Fitting a nanobody to the helix, strand and loops of RodA

A surface rich in alanine and glycine poses a chemical problem for a binder, because it offers few large side chains to grip. This site on the rod shape-determining protein RodA, from Neisseriaceae, combined an alanine-rich helix with a neighboring strand and loops, placing small nonpolar groups beside charged side chains and exposed backbone. A partner had to cover the nonpolar parts while replacing the water around any polar group it buried. Every effect on binding described here, like every structure, was computed rather than measured.

The target sequence was: MLIEENKTDETLSLTAYRAGAIEAGGKTYTAPIIWRNGKIEAMNVQTPSELTAADLFQTTSESDSLPEVIIIGTGEKQKFLHPKIAAELAAQGIGLECMNTASACRTLVLLQGEGRSVWAWLWV

The starting nanobody was: EVQLLESGGGLVQPGGSLRLSCAASGFISDFFLMSWVRQAPGKGPEWVSGITLLLGNTYYADSVKGRFTISRDNSKNTLYLQMNSLRAEDTAVYYCARRDPGSRKAGLEYRGQGTLVTVSS

Here is the predicted structure of the unmutated complex.
């Protein structure tokens, strides 16, 4: 389920991560989430190994901005995605970085603070 | 504006090796993905390989996997493609490519003239 929440300064921010939970926008998320276009969305892909390149573009209209980079947080431990996914994204000029979710959350916060265009798929 | 200059192409026999270089006038560390793209005579462009900024992960088209190695040296502002076990079908003009920071559209932008690799007996 896509949820957008305003915080005190009206910027959605990721404020904490621990195993099993992400805190953002004053809410706690205990299920996997998608962070893109300033919003948090529900994820219908149960595990990182099930992810396809098509899933990363699902629900995007043709006029939507595409990110410079997609960050995948695979949970408490890093898991590897099929290299074909990154190759398909690279052919479109989009970087894909796959890491454990703690690292993904820190990276997402840094990139957003630098004003970079980033989407994230985060398993808790 | 970042300018990209490819070099290192040439004529090589099948099974041979070449190392391509891409010198940039700006910082290649500003791009989350740097790529090599090739265009064979009479064909459209084909993405060959990419390297990511954050983790330095490398990715390859199936046609070159195991034979080509992409790398970068941020201190020299240079992208490389080591090509081994070359085949006739690798004959193409090779370009380094990137997407503009903040671009809203998919796609890779080519800025240089490319470097010709010819694989022939």
């Amino acid at each position: 389920m896509l949820i957008e929440e305003n915080k005190t300064d009206e910027t959605l921010s990721l404020t904490a991560y621990r195993a099993g939970a992400i805190e953002a926008g004053g809410k706690t998320y205990t299920a996997p989430i998608i962070w893109r276009n300033g919003k948090i969305e529900a994820m219908n892909v149960q595990t990182p190994s099930e992810l396809t390149a098509a899933d990363l573009f699902q629900t995007t209209s043709e006029s939507d901005s595409l990110p410079e980079v997609i960050i995948i947080g695979t949970g408490e431990k890093q898991k590897f995605l099929h290299p074909k996914i990154a190759a398909e994204l690279a052919a479109q000029g989009i970087g894909l970085e796959c890491m454990n979710t703690a690292s993904a959350c820190r990276t997402l916060v840094l990139l957003q603070g630098e004003g970079r265009s980033v989407w994230a798929w985060l398993w808790v | 504006e970042v300018q990209l200059l490819e070099s290192g192409g040439g004529l090589v026999q099948p099974g041979g090796s070449l190392r391509l270089s891409c010198a940039a006038s700006g910082f290649i560390s500003d791009f989350f993905l740097m790529s090599w793209v090739r265009q064979a005579p009479g064909k459209g462009p084909e993405w060959v390989s990419g390297i990511t900024l954050l983790l330095g992960n490398t990715y390859y088209a199936d046609s070159v996997k195991g034979r080509f190695t992409i790398s970068r040296d941020n201190s020299k502002n240079t992208l490389y493609l080591q090509m081994n076990s070359l085949r006739a079908e690798d004959t193409a003009v090779y370009y380094c490519a990137r997407r503009d920071p903040g671009s809203r559209k998919a796609g890779l932008e080519y800025r240089g003239q490319g470097t010709l690799v010819t694989v022939s007996s």

Residues are numbered sequentially along each chain, without an antibody numbering scheme. In the starting nanobody, CDR1 met the target around Arg116, CDR2 hydrogen-bonded to target Glu97 on the strand, and framework Trp47 lay against the helix. CDR3 reached the target's Leu66 loop and Gln92. Each round made substitutions in the current lead, the best design up to that point.

Round 1 combined Asp30→Trp, Ser103→Met and Ala106→Ile, and computed binding went down sharply. The backbone of Asp30 had hydrogen-bonded to target Arg116, Ser103 had grazed target Leu66, and Ala106 had rested on target Gln92. The variant had no reliable placement. Larger, more hydrophobic side chains may have crowded the interface, though none could be blamed individually. The starting design remained the lead.

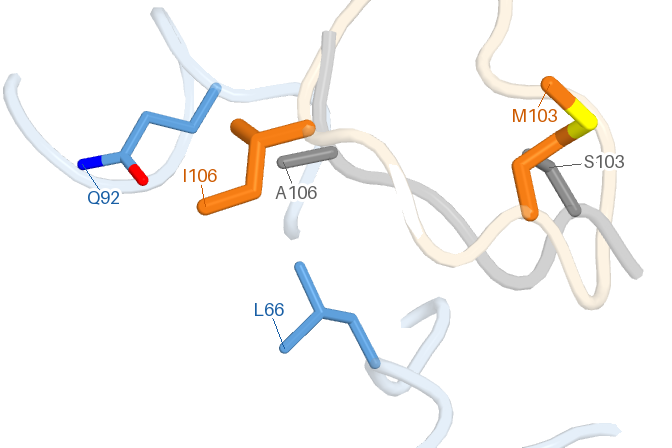
Ala106→Ile and Ser103→Met near target Leu66 and Gln92, with old side chains in gray, new ones in orange and target residues in blue. Dashes in these pictures mark polar contacts in a single prediction; the text counts only contacts that most of the models share.

Round 2 made one substitution in CDR2, Leu54→Ile, and predicted affinity was higher. Like leucine, isoleucine lay against target Glu97 and hydrogen-bonded to it through the backbone, but now the backbone of neighboring Leu53 bonded to Glu97 too. Isoleucine branches closer to the main chain, which may have steadied the loop in a shape suited to the glutamate. This variant became the lead.

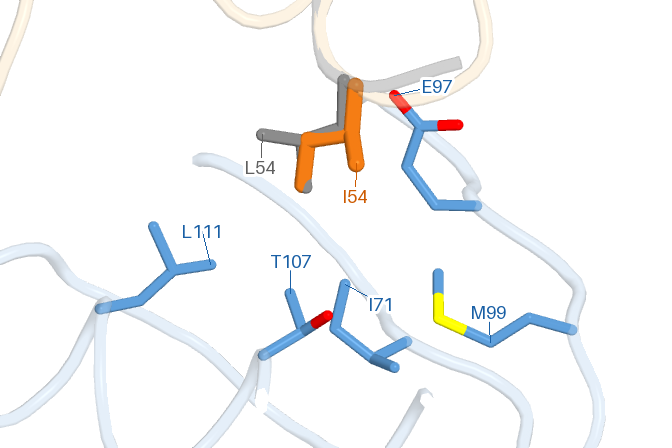
Leu54→Ile beside target Glu97, Met99, Thr107 and Leu111.

In round 3, Tyr59→Asp with Arg99→Leu gave a large predicted loss. Tyr59 had covered Pro83 and Ala86 on the target helix, while Arg99 in CDR3 had touched target Gly93 and hydrogen-bonded to the backbone of Leu66 and Pro67. No dependable complex emerged, and the pair was dropped. Placing a charge against the nonpolar helix could have been costly, as could removing arginine's hydrogen bond donors.

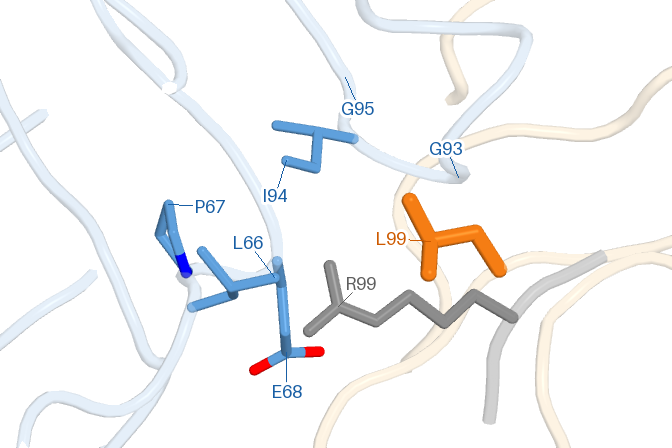
Arg99→Leu near target Leu66, Pro67 and Gly93, with the variant overlaid on the earlier pose.

Round 4 introduced Phe32→Gln, Leu33→Phe, Arg99→Gln and Pro101→Glu, and the modelled interaction got much weaker. Phe32 had nestled among target Glu68, Val69, Leu111 and Arg116, Leu33 had covered target Ala90 and Gly93, and Pro101 had brushed target Glu68 and Arg116. The set reshaped CDR1's nonpolar face, shortened residue 99 and put an acid near Glu68. With no trustworthy pose, these possible causes could not be separated, and the lead stood.

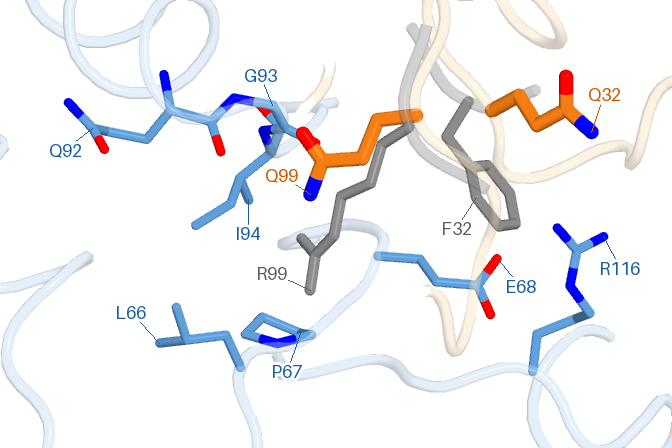
Phe32→Gln and Arg99→Gln overlaid on the earlier pose, near target Leu66, Glu68, Gly93 and Arg116.

Leu53→His, Ile54→Val and Ser103→Asn, in round 5, were computed to be strongly unfavorable. Residues 53 and 54 had both offered backbone hydrogen bonds to target Glu97, whereas Ser103 had only skimmed target Leu66. The variant could not be placed with confidence and was discarded. Side chains influence where a backbone points, so the CDR2 substitutions may have disturbed its fit around the glutamate.

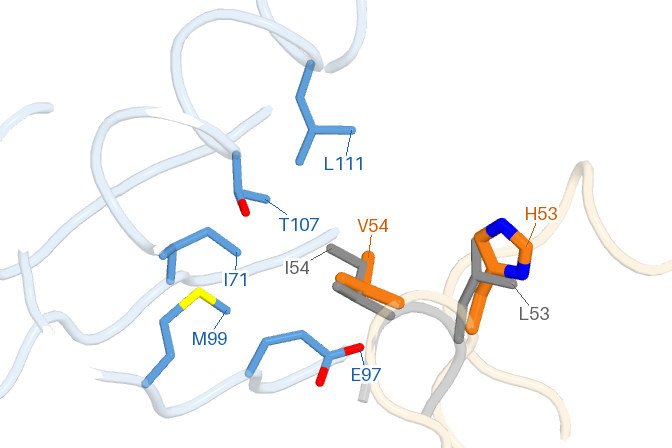
Ile54→Val and Leu53→His near target Glu97, Met99 and Thr107.

Round 6 brought Phe31→Gln, Phe32→Tyr, Leu53→Ala and Lys105→Thr, and computed binding went up. Phe31 had lacked a stable contact, but the backbone of Gln31 took over from Asp30 in bonding to target Arg116. Tyr32 kept only Arg116 among phenylalanine's partners, and Leu33 extended onto target Gly95. Ala53 preserved the backbone bond to target Glu97, so that bond did not require leucine, while Thr105 lost a faint contact with target Leu66. A resettled CDR1 may explain the result, but the substitutions were carried forward as a group, without individual credit.

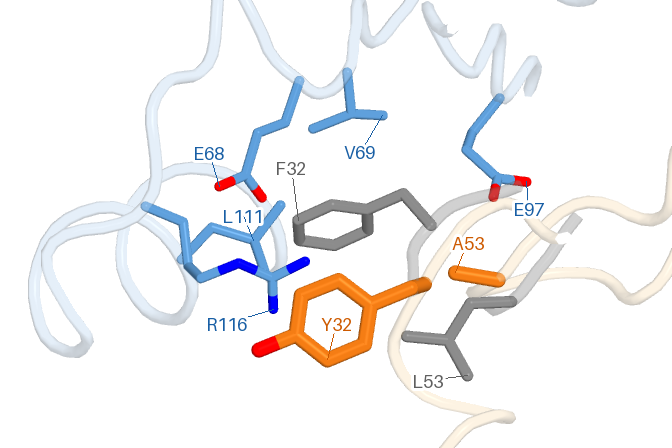
Phe32→Tyr and Leu53→Ala with target Glu68, Glu97 and Arg116.

Round 7 paired Arg99→Met with Glu109→His, for a predicted gain. Met99 gave up arginine's hydrogen bonds to the target loop and leaned on target Gln92, while residue 109 had no lasting contact before or after. Elsewhere in CDR3, Pro101 settled onto target Leu66 and Pro67, Gly102 replaced Gly107 as the backbone partner of Gln92, and Leu108 left target Gly93. Removing the long, charged arginine may have let proline approach the target loop. Both substitutions entered the lead.

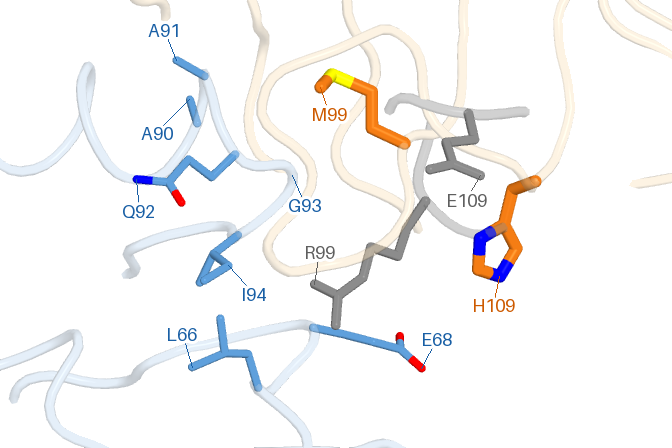
Arg99→Met and Glu109→His with target Leu66, Gln92 and Gly93.

With Ile54→Leu and Arg104→Ser in round 8, predicted affinity was far lower. Ile54 had by then been touching target Thr107 as well as Glu97, and Arg104 had lain along target Gln92. The variant found no convincing pose and was set aside. Round 2 suggested that leucine contributed, but the starting design had accommodated it, so shortening residue 104 may also have mattered.

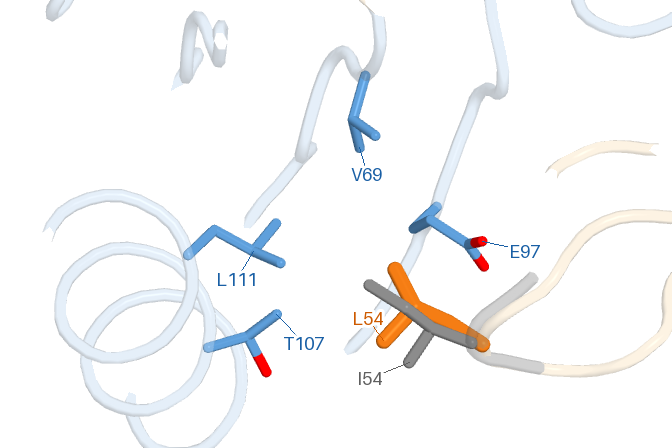
Ile54→Leu overlaid on the earlier pose, beside target Glu97 and Thr107.

Round 9 tested Thr52→Asn, Ile54→Asn and Gly102→Ile, which produced a large predicted loss. Thr52 had lightly touched target Leu96 and Glu97, Ile54 had supplied nonpolar contact with Glu97 and Thr107, and Gly102 had bonded to the Gln92 backbone. The new contacts could not be established. A polar residue at 54 or a stiff, branched one at 102 could each have upset a loop, and the lead was unchanged.

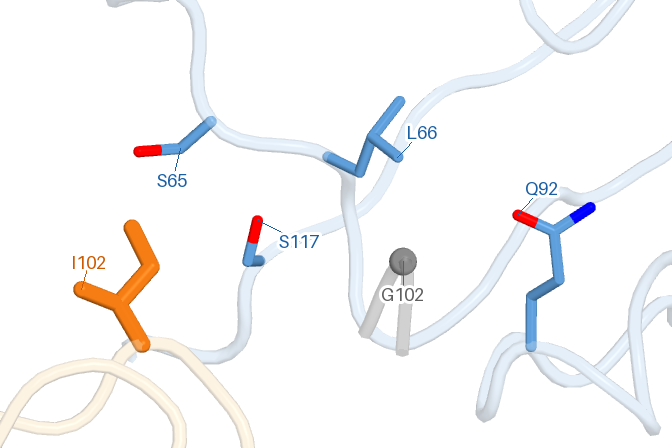
Gly102→Ile overlaid on the earlier pose, near target Ser65, Leu66 and Gln92.

After Thr58→Ala, Arg104→Lys and Ala106→Pro in round 10, the modelled interaction got stronger. Residues 58 and 106 made no persistent target contact in either form, and Lys104 merely brushed target Ala91 and Gln92, where arginine had pressed against Gln92. The contacts did not explain the improvement, although proline might have stiffened CDR3 in a useful shape. All three were kept.

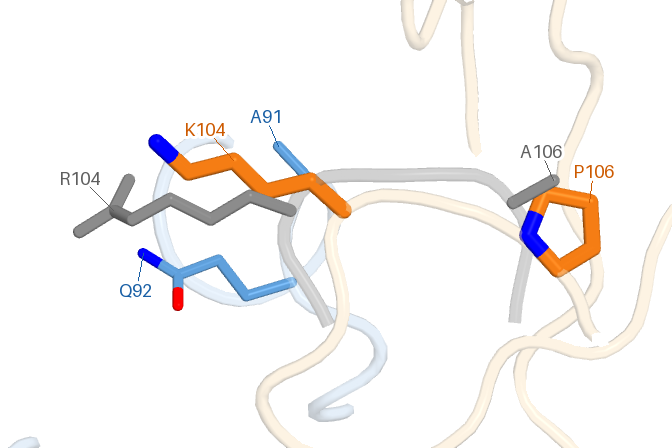
Arg104→Lys and Ala106→Pro near target Ala91 and Gln92.

Round 11 made Leu33→Gly and Gly102→Ser, and computed binding went down steeply. Leu33 had spread across target Ala90, Gly93, Ile94 and Gly95, and Gly102 had held the Gln92 backbone. No credible arrangement remained, so neither substitution was retained. Against a glycine-rich patch the binder must supply most of the bulk, and removing leucine probably left a gap, though serine may have shared responsibility.

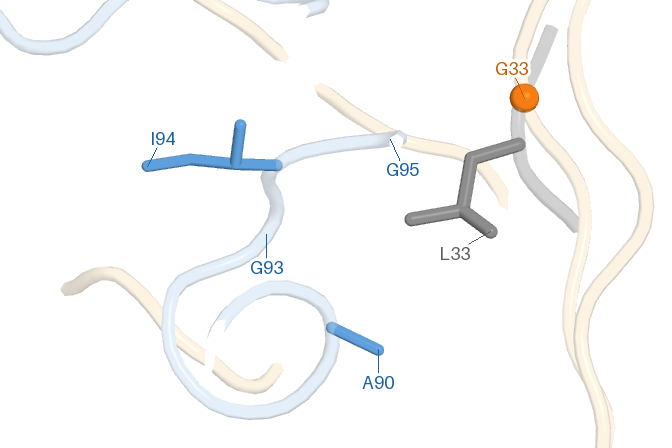
Leu33→Gly opposite target Ala90, Gly93, Ile94 and Gly95.

Gly102→Asn, alone in round 12, left predicted affinity about the same. In place of glycine's bond to target Gln92, asparagine contacted target Ser65 and Leu66 and hydrogen-bonded to the Leu66 backbone. Pro101 traded target Pro67 and Glu68 for Gly93 and Ile94, and Met99 settled against Gly93. The new contacts apparently just balanced the old, and the current lead kept glycine.

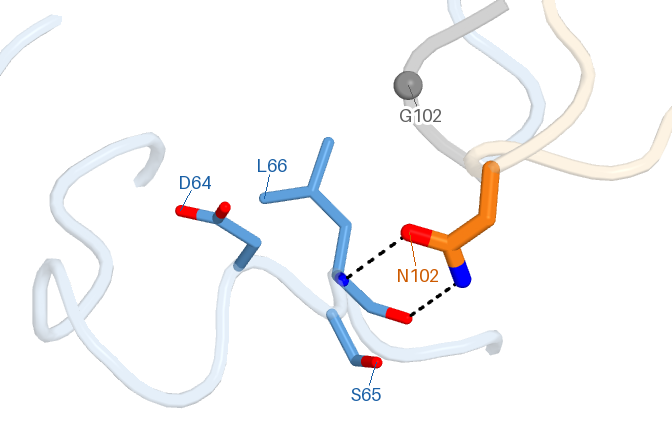
Gly102→Asn near target Asp64, Ser65 and Leu66, with the old binder overlaid on the new pose.

In round 13, Thr52→Tyr was computed to be highly unfavorable. Threonine had made only glancing contact with target Leu96 and Glu97, yet this substitution alone left the nanobody without a well-defined placement. An aromatic ring was probably too large for the space beside the strand, since a light contact need not mean spare room. Thr52 stayed.

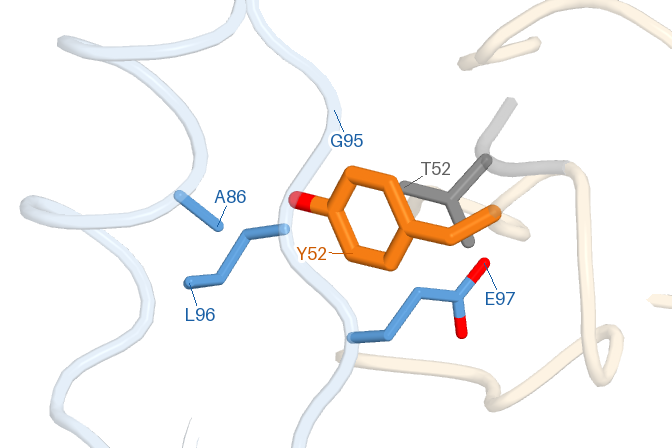
Thr52→Tyr near target Ala86, Gly95, Leu96 and Glu97.

Round 14 joined Thr52→Asn to Pro101→Thr, and the modelled interaction got far weaker. Thr52 had sat beside the target strand, and the Pro101 ring had rested on target Leu66, Pro67 and Glu68. The variant had no reliable pose and was dropped. Losing proline's rigid, nonpolar ring was a plausible cause, but so was Asn52, which had also featured in round 9.

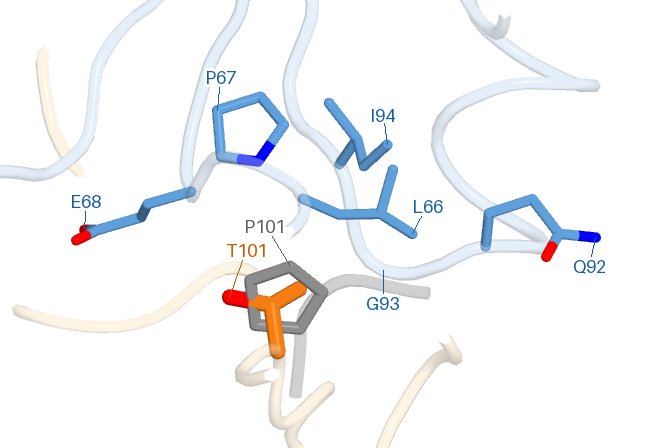
Pro101→Thr beside target Leu66, Pro67 and Glu68.

Round 15 combined Asp30→Ser, Met99→Arg and Lys104→Arg, and predicted affinity was lower. The nanobody shifted on the target, with residue 30 still making no stable contact. Where Met99 and Lys104 had only grazed the end of the helix, Arg99 lay against target Leu66 and Gly93, and Arg104 bonded to the backbone of target Ser63. Thr52 gained a hydrogen bond to target Glu97, and Pro106 met Leu66 and Gln92. However, Pro101 left Leu66 and Pro67, and Gly102 lost its bond to Gln92. This reversal of round 7 suggested that Arg99 competed with Pro101 for the target loop. The variant was not adopted.

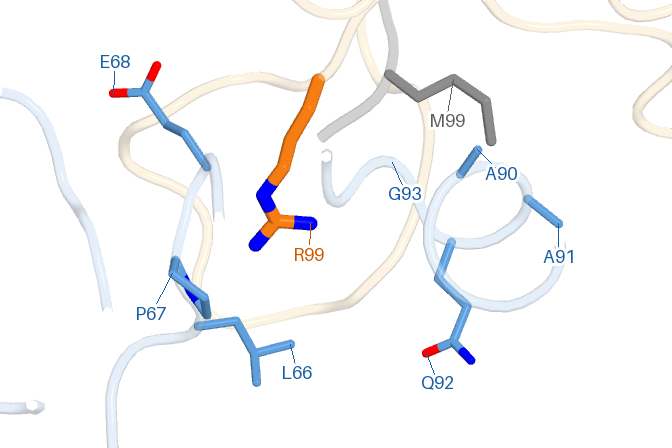
Met99→Arg among target Leu66, Pro67, Gln92 and Gly93.

The best design overall was the lead from round 10, with a confidently modelled interface and a large predicted gain over the start. It carried Phe31→Gln, Phe32→Tyr, Leu53→Ala, Leu54→Ile, Thr58→Ala, Arg99→Met, Arg104→Lys, Lys105→Thr, Ala106→Pro and Glu109→His.

Its sequence was: EVQLLESGGGLVQPGGSLRLSCAASGFISDQYLMSWVRQAPGKGPEWVSGITAILGNAYYADSVKGRFTISRDNSKNTLYLQMNSLRAEDTAVYYCARMDPGSKTPGLHYRGQGTLVTVSS

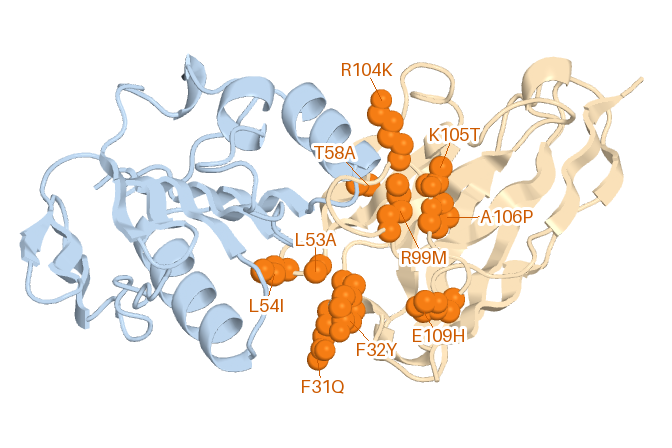
The whole final complex, with the target in pale blue, the binder in pale orange and side chains that differ from the start as orange spheres.

For this target, the predictions favored a binder that made hydrogen bonds through its backbone and covered the surface with nonpolar side chains. Binder residues 53 to 55 presented their backbone to target Glu97, with alanine sufficient at 53, isoleucine preferred to leucine at 54, and Leu55 reaching target Met99. Aromatic Trp47 and Tyr59 covered the target helix, aliphatic Leu33 filled the glycine-rich patch, and the Gln31 backbone and Tyr32 ring met target Arg116. In CDR3, the favored arrangement had methionine at 99, proline at 101 against the target's Leu66 loop, and glycine at 102 bonded to target Gln92, with asparagine tolerated there through different contacts.

The clearest thing to avoid was a bulky ring at binder position 52. Less certainly, because they came with other substitutions, the predictions also disfavored removing the side chain at 33, a polar residue at 54, an acid at 59 and replacing the proline at 101.